The target was CutA, a divalent-cation tolerance protein from a Chloroflexota bacterium.

Target sequence: MSARPVLLLVTAATRDEAENLGEALVETGLAKRGSVVPVIHSFWMEDGKLERGHEALLLVTTSSEQAPKVEAYVREHSSFEAPHIVTLQLANETSG

Starting binder, a 69-residue miniprotein: SEVRYKRFRLSDGSTARLEMTKHDNGSVSVLIELRFAPGVTSPEEKERAIDEAIFIAAILGLNFAKEPN

The predicted pose of the binder on its target:
């Protein structure tokens, strides 16, 4: 029974946190592979004012069956109250 | 929850459609539908198209997740 591959993107407060999350997910078998982008910088307008932020980005690959467990683990162990989590899945592919 | 649709063309002429859902807890799910262009036939060509679609979808999904509600 093959599970479909899923890529999760997770923001973390620091590189160390992203690495610790990724290592734990891989060691426990919840994720197949992890990669860390040590810092991303963000810019946006809020109430007419330019805002800035920085955070680390964790990328993990897993299966569709494991992805909810990965998300739960991240929410439980993140220092952010509401970490940004994006789950990507290929729904179908066709030839034209 | 909020659903957003995107459509774009890949460098090889393939087309991708995204259904992006921002859930009540703030997480974003992205479903990718990919239609390969007529000249895209080998496993290598298809893998490159899939990788390109995923890369673009990841950027769009992350931007969606970061938008204030």
């Amino acid at each position: 029974m093959s599970a479909r591959p899923v890529l999760l993107l997770v923001t973390a407060a620091t590189r160390d946190e992203a690495e610790n999350l990724g290592e734990a997910l891989v060691e426990t078998g919840l994720a197949k592979r992890g990669s860390v982008v040590p810092v991303i910088h963000s810019f946006w307008m809020e109430d007419g004012k330019l805002e800035r932020g920085h955070e680390a980005l964790l990328l993990v690959t897993t299966s569709s069956e494991q992805a909810p467990k990965v998300e739960a683990y991240v929410r439980e162990h993140s220092s952010f109250e509401a970490p940004h989590i994006v789950t990507l899945q290929l729904a179908n592919e066709t030839s034209g | 929850s909020e659903v957003r649709y995107k459509r774009f063309r890949l460098s090889d002429g393939s087309t991708a459609r995204l259904e992006m859902t921002k859930h009540d807890n703030g997480s974003v799910s992205v479903l990718i539908e990919l239609r390969f262009a007529p000249g895209v036939t080998s496993p290598e060509e298809k893998e490159r198209a899939i990788d390109e679609a995923i890369f673009i979808a990841a950027i769009l999904g992350l931007n969606f997740a970061k938008e204030p509600n």

The site centred on the target's last strand, Ile85 to Ser95. The binder's third strand paired with it through backbone hydrogen bonds, while the binder's helix lay over neighbouring side chains. All structures and binding effects here were computed from models, not measured.

Each round modified the reference, meaning the best design so far. Replaced residues are always the binder's, and the partners they touch are the target's.

## Round 1: I32L, F36L and A57M

Ile32 packed against Leu90, Phe36 lay against Glu93 and Ser95, and Ala57 grazed Leu88. Applied to the reference, these replacements were predicted to disfavor binding and were dropped. Met57 gained packing on Leu88, but Leu36 held on only through its backbone, and the binder's Asn25 lost its hydrogen bond to Arg75. Those losses may have outweighed the gain.

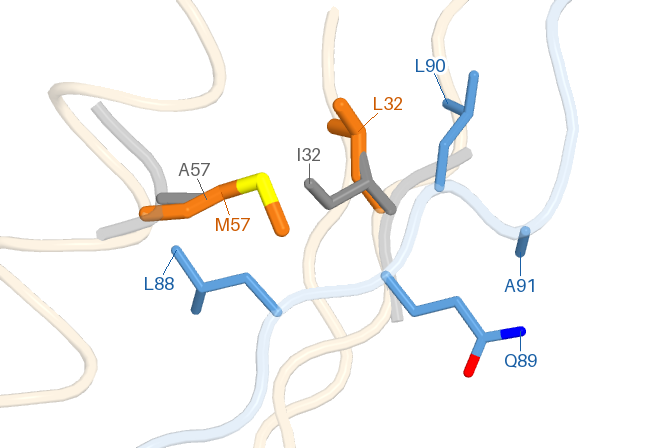
I32L and A57M near Leu88 and Leu90, with old side chains gray, new ones orange and target residues blue. Throughout, dashed lines are the polar contacts of just the one model drawn; some don't hold up in repeat predictions, and the text doesn't count them.

## Round 2: S27T and L62F

Ser27 hydrogen-bonded to Glu71, and Leu62 rested on Val86. Here the replacements lowered predicted binding, and the reference stayed. Thr27 added a hydrogen bond to Arg75, but Phe62 left Val86 for Thr11 and Ile40, and the binder's Lys66 lost its bond to Ser42. The ring may have shifted the helix.

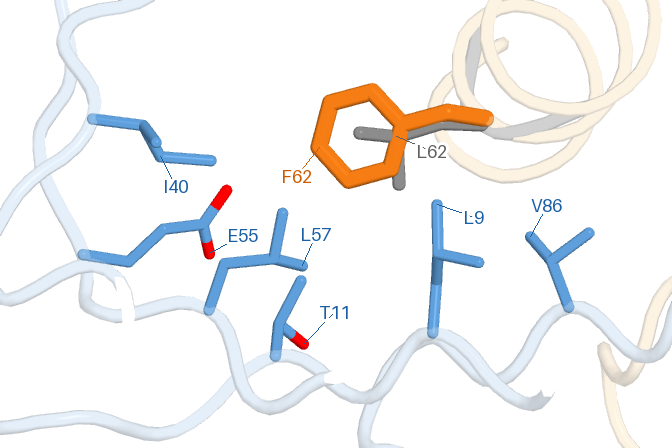
L62F among the target's Thr11, Ile40 and Val86.

## Round 3: S29N and L62M

Ser29 only brushed Thr87, while Leu62 sat on Val86. After these replacements, the binder was expected to bind tighter and became the reference. Asn29 remained peripheral, but Met62 kept Val86 and also reached Leu9 and Thr11. Methionine's flexible, nonpolar chain probably suited this patch, though it was not tested alone.

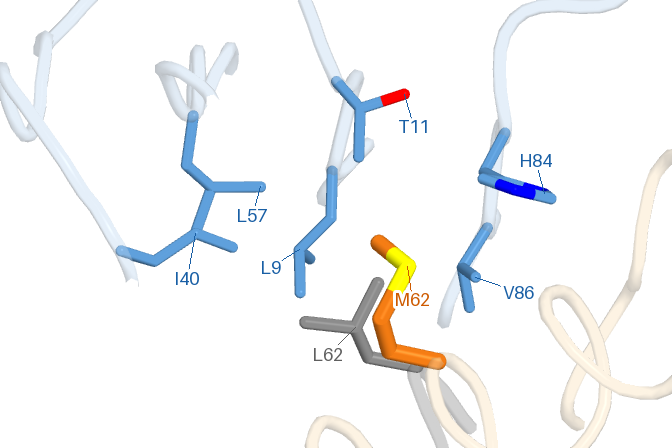
L62M beside the target's Leu9, Thr11 and Val86.

## Round 4: V30Y and L34Y

Both old residues paired with the target strand, Val30 at Thr87 and Gln89, and Leu34 at Asn92 and Thr94. Val30 also packed against Leu88. The variant was predicted to bind far less strongly than the reference and was discarded. No reliable bound structure emerged, so crowding by either tyrosine is only a guess.

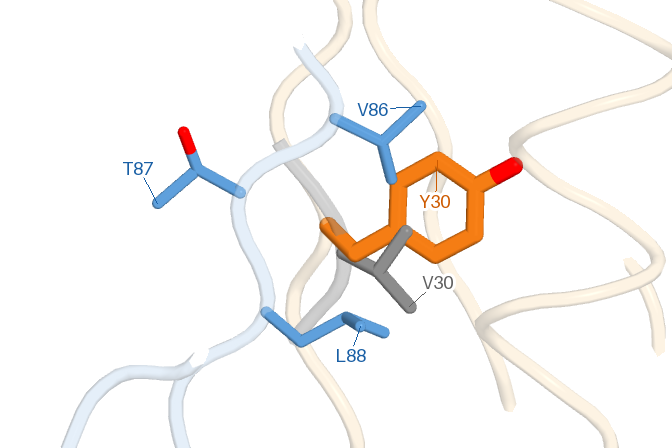
V30Y with the target's Val86, Thr87 and Leu88.

## Round 5: V28L and P38R

Val28 paired with Ile85 and Thr87 and leaned on Val86, while Pro38 skimmed Gly96. The computed verdict was sharply reduced binding, so neither replacement was kept. The model could not place this binder with confidence. Leucine favors strands less than valine does, but no contacts were available to explain the drop.

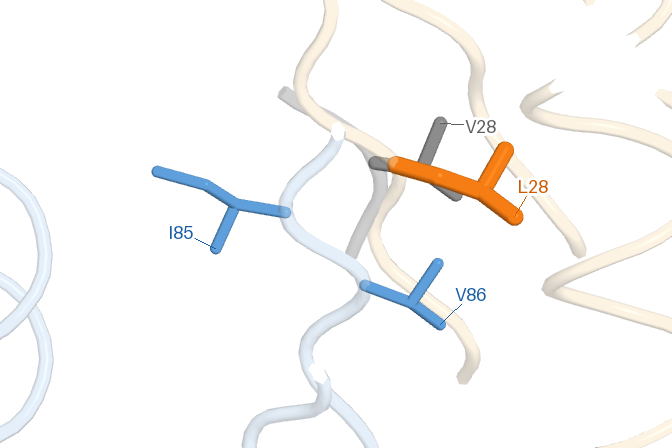
V28L next to the target's Ile85 and Val86.

## Round 6: L34E and G61S

Leu34 made backbone bonds to Asn92 and Thr94, and Gly61 hardly met Val86. Together the replacements disfavored binding in the model and were set aside. Ser61 packed on Val86, but Glu34 lost its strand pairing, and the binder's Phe36 lost its bond to Thr94. Repulsion from the target's Glu93 may have loosened this end.

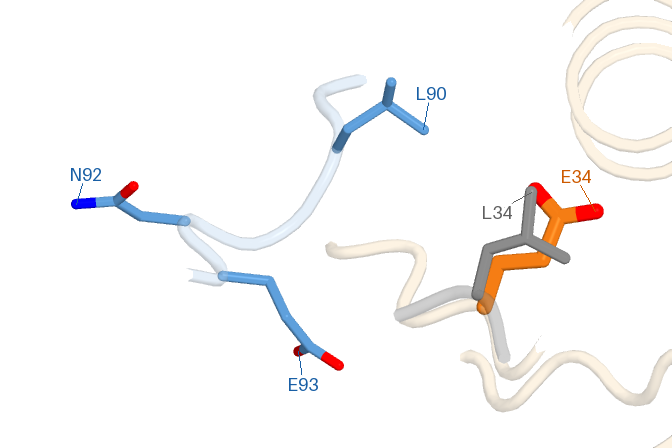
L34E near the target's Leu90, Asn92 and Glu93.

## Round 7: L34E and M62I

Leu34 was again paired with Asn92 and Thr94, and Met62 covered Leu9, Thr11 and Val86. Here the replacements lowered predicted binding, leaving the reference unchanged. Ile62 fell short of Thr11, and Glu34 made no lasting contact. Seeing the same strand bonds vanish with a different accompanying replacement strengthened the suspicion against glutamate at 34.

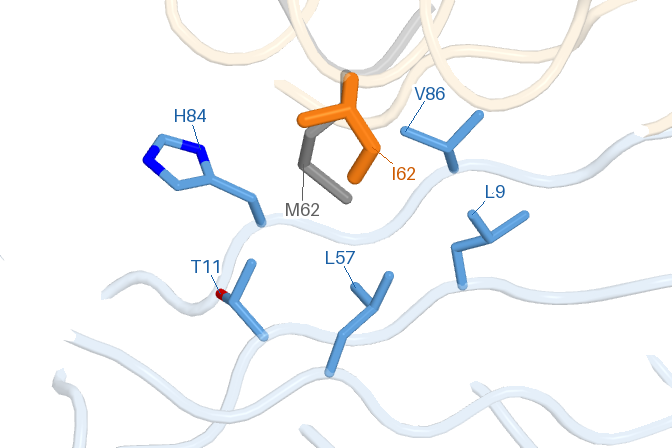
M62I with the target's Leu9, Thr11 and Val86.

## Round 8: E33L, R35V and A65V

Glu33 lay against Asn92, Arg35 brushed Thr94 through Gly96, and Ala65 made a backbone hydrogen bond to His84. With these replacements, the binder was predicted to bind tighter, and it took over as the reference. Leu33 packed on Ala91 and Thr94, Val65 covered His84 and Val86, and Val35 barely participated. The added nonpolar packing apparently outweighed lost backbone bonds at binder positions 34 and 36.

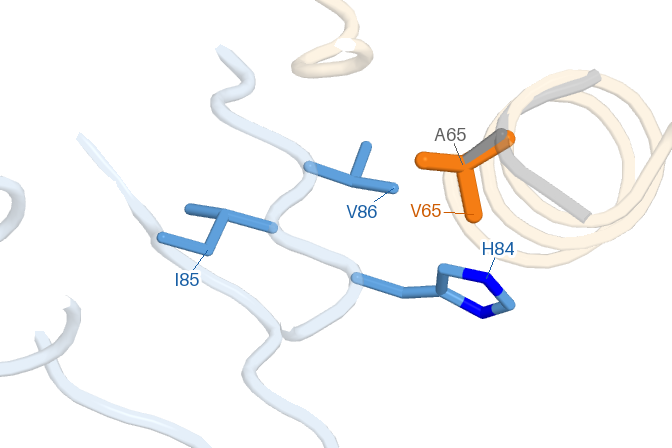
A65V beside the target's His84 and Val86.

## Round 9: V28N and I54F

Val28 paired with Ile85 and Thr87 and touched Val86, while Ile54 grazed Leu7 and Leu88. The variant was modelled as binding less strongly than the reference and was dropped. Yet Asn28 kept the pairing, and Phe54 spread across Leu7 and Leu88 through Leu90. The binder's Met62 lost Val86 and its Lys66 lost packing on His84, so the ring may have propped the helix away.

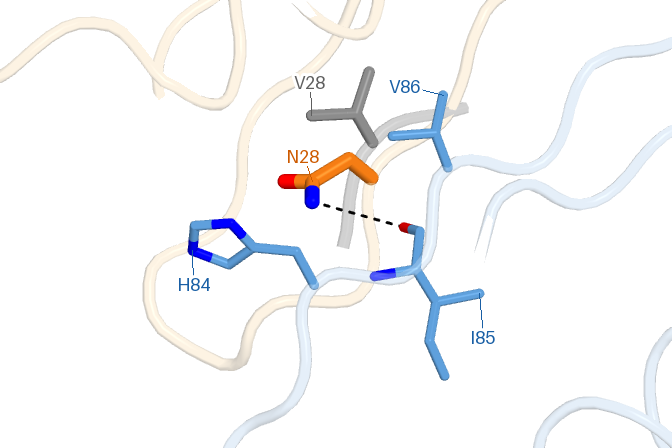
V28N along the target's His84, Ile85 and Val86.

## Round 10: G26A and I54V

Gly26 had no stable partner, and Ile54 lightly touched Leu7 and Leu88. The predicted verdict was improved binding, making this the new reference. Val54 stayed marginal, whereas Ala26 packed on Ala82 and formed a backbone bond with Ile85. Replacing flexible glycine plausibly steadied the start of the strand, although the binder's Ser27 lost its bond to Glu71.

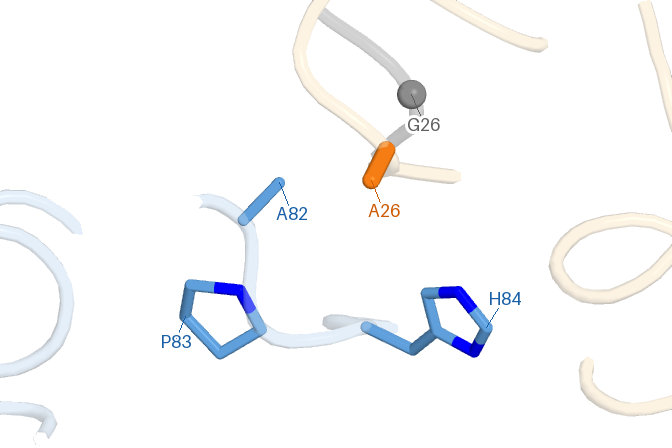
G26A by the target's Ala82, Pro83 and His84.

## Round 11: I32T and K66R

Ile32 paired with Gln89 and Ala91 and packed on Leu90. Lys66 formed a salt bridge with Glu55 and contacted His84. Applied to the reference, the replacements strongly disfavored predicted binding and were rejected. No dependable complex was obtained. Arginine preserves the charge, so the likelier cause was putting a small, polar threonine against Leu90.

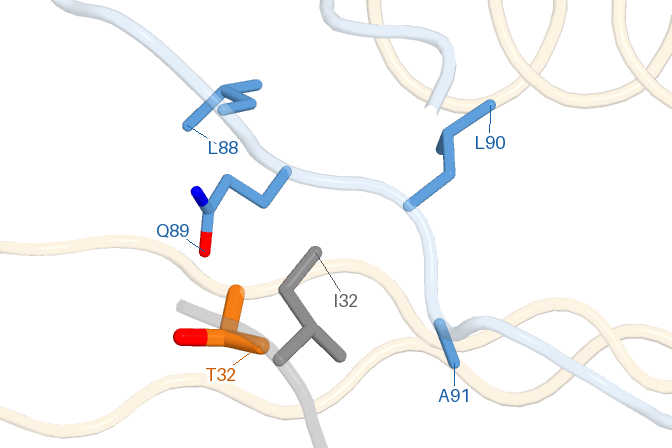
I32T facing the target's Leu88 through Ala91.

## Round 12: A26L and I32L

Ala26 touched Ala82 and paired with Ile85, while Ile32 rested on Leu90. Here the replacements lowered computed binding, so the reference stood. Leu32 kept the same contacts and Leu26 reached Arg75, but the binder's Asn25 lost its hold on that arginine. The Asn25 hydrogen bond had also disappeared in round 1, the other I32L variant, so either leucine could have been responsible.

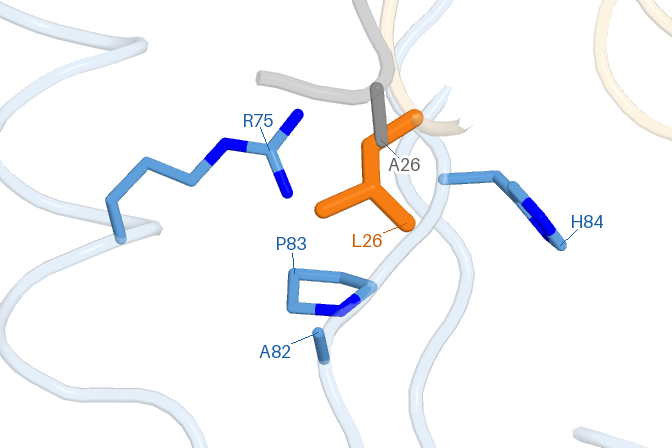
A26L near the target's Arg75 and Ala82.

## Round 13: A16V, L33E and F36Y

In the current reference, Ala16 and Phe36 had no steady target contact, and Leu33 only skimmed Ala91 and Asn92. After these replacements, the binder was expected to bind about as before, and they were not kept. Tyr36 hydrogen-bonded to Glu93 and paired with Thr94 and Gly96, while Val16 touched nothing. Glu33 met Asn92, but the binder's Leu31 lost Ala91, perhaps offsetting the gains.

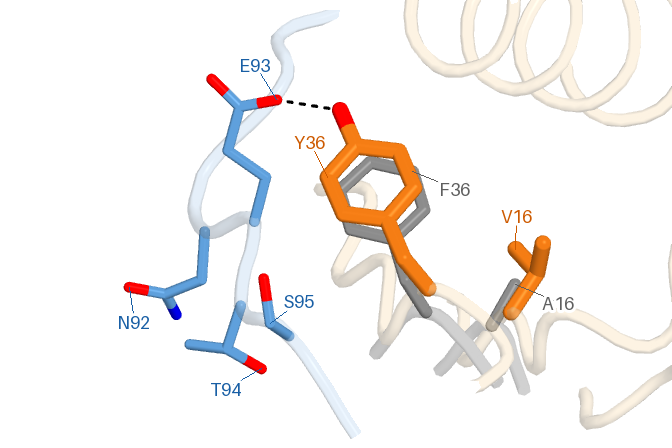
F36Y and A16V, with the target's Asn92 through Ser95.

## Round 14: L33F and F36Y

Leu33 again made only glancing contact with Ala91 and Asn92, and Phe36 had no firm partner. The variant was predicted to bind more strongly than the reference and replaced it. Phe33 packed on both Ala91 and Asn92, while Tyr36 bonded to Glu93 and restored pairing with Thr94 and Gly96. The contrast with round 13 suggested that a ring suited position 33 better than a carboxylate, though A16V also differed.

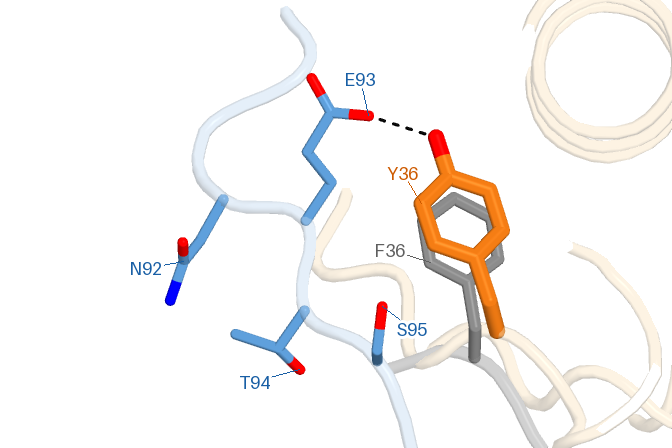
F36Y alongside the target's Glu93 and Thr94.

## Round 15: M62Y and K66R

Met62 now packed on Leu9, Leu57 and Val86, and Lys66 contacted Glu55 and His84. The computed verdict was essentially unchanged binding, so the reference remained. Tyr62 gave up Leu9 and Val86 but gained Ile40 and a hydrogen bond to Glu55, apparently an even trade. Arg66 kept the salt bridge and hydrogen-bonded to His84, which supported suspecting threonine in round 11.

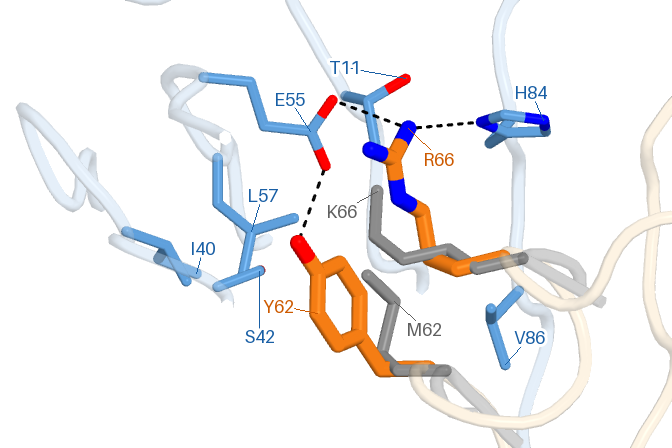
M62Y and K66R around the target's Ile40, Glu55, Leu57 and His84.

## Round 16: V30Q and M62V

Val30 paired with Thr87 and Gln89 and packed against Leu88, while Met62 spanned Leu9, Leu57 and Val86. The replacements were predicted to disfavor binding heavily and were discarded. The binder's placement became uncertain. A polar glutamine against Leu88 or a valine too short for its patch could each have weakened the nonpolar core.

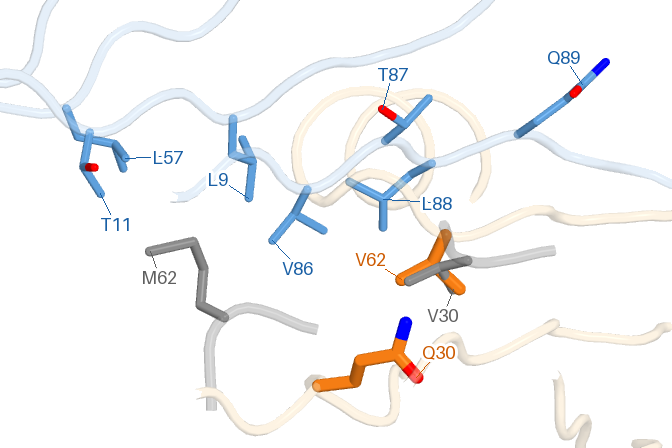
V30Q and M62V laid onto the reference's pose, near the target's Leu9, Leu57, Val86 and Leu88.

## Round 17: K46T and G61F

Lys46 brushed Ser95, and Gly61 sat just within reach of Val86. Here the replacements greatly lowered predicted binding and were not adopted. The model found no convincing bound arrangement. A phenylalanine ring may not have fitted where glycine faced the target, although K46T could have contributed.

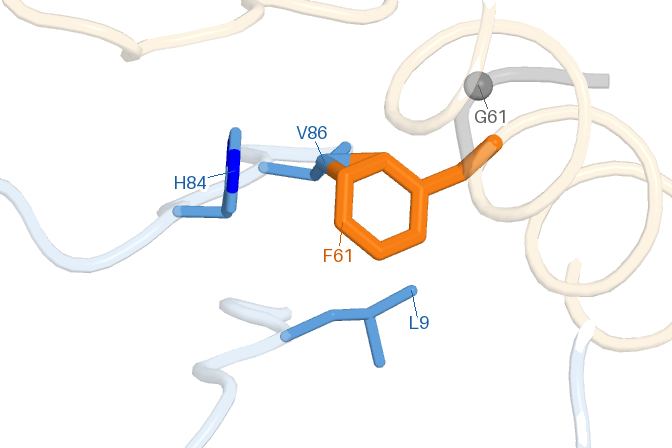
G61F near the target's Leu9, His84 and Val86.

## What this target wants

The best design came from round 14. It carried G26A, S29N, E33F, R35V, F36Y, I54V, L62M and A65V, and was predicted to bind far better than the starting binder, with a confidently modelled interface.

Final sequence: SEVRYKRFRLSDGSTARLEMTKHDNASVNVLIFLVYAPGVTSPEEKERAIDEAVFIAAILGMNFVKEPN

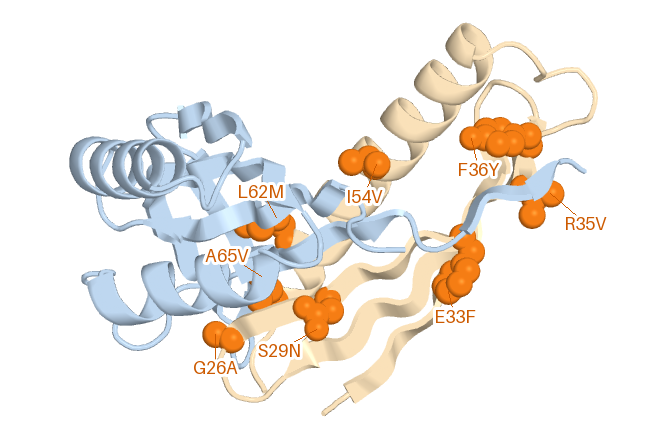
The final complex, with the target pale blue, the binder pale orange and side chains that differ from the start as orange spheres.

The predictions favored a binder strand paired with the target from Ile85 to Gly96. Its middle relied on branched, nonpolar residues: Val28, Val30 against Leu88, and Ile32 against Leu90. Toward its ends, the favored choices were a small Ala26 by Ala82, an aromatic Phe33 over Ala91 and Asn92, an uncharged Leu34, and Tyr36 offering a hydroxyl to Glu93.

On the binder's helix, the models favored flexible Met62 across Leu9, Leu57 and Val86, compact Val65 over His84 and Val86, and a positive charge at 66 for Glu55. Tyrosine at 62 with arginine at 66 did about as well.

The predictions argued against glutamate at binder position 34, polar or larger replacements at 28, 30 and 32, and bulky rings at 54 and 61. Because replacements always came in groups, these position-level preferences remain inferences.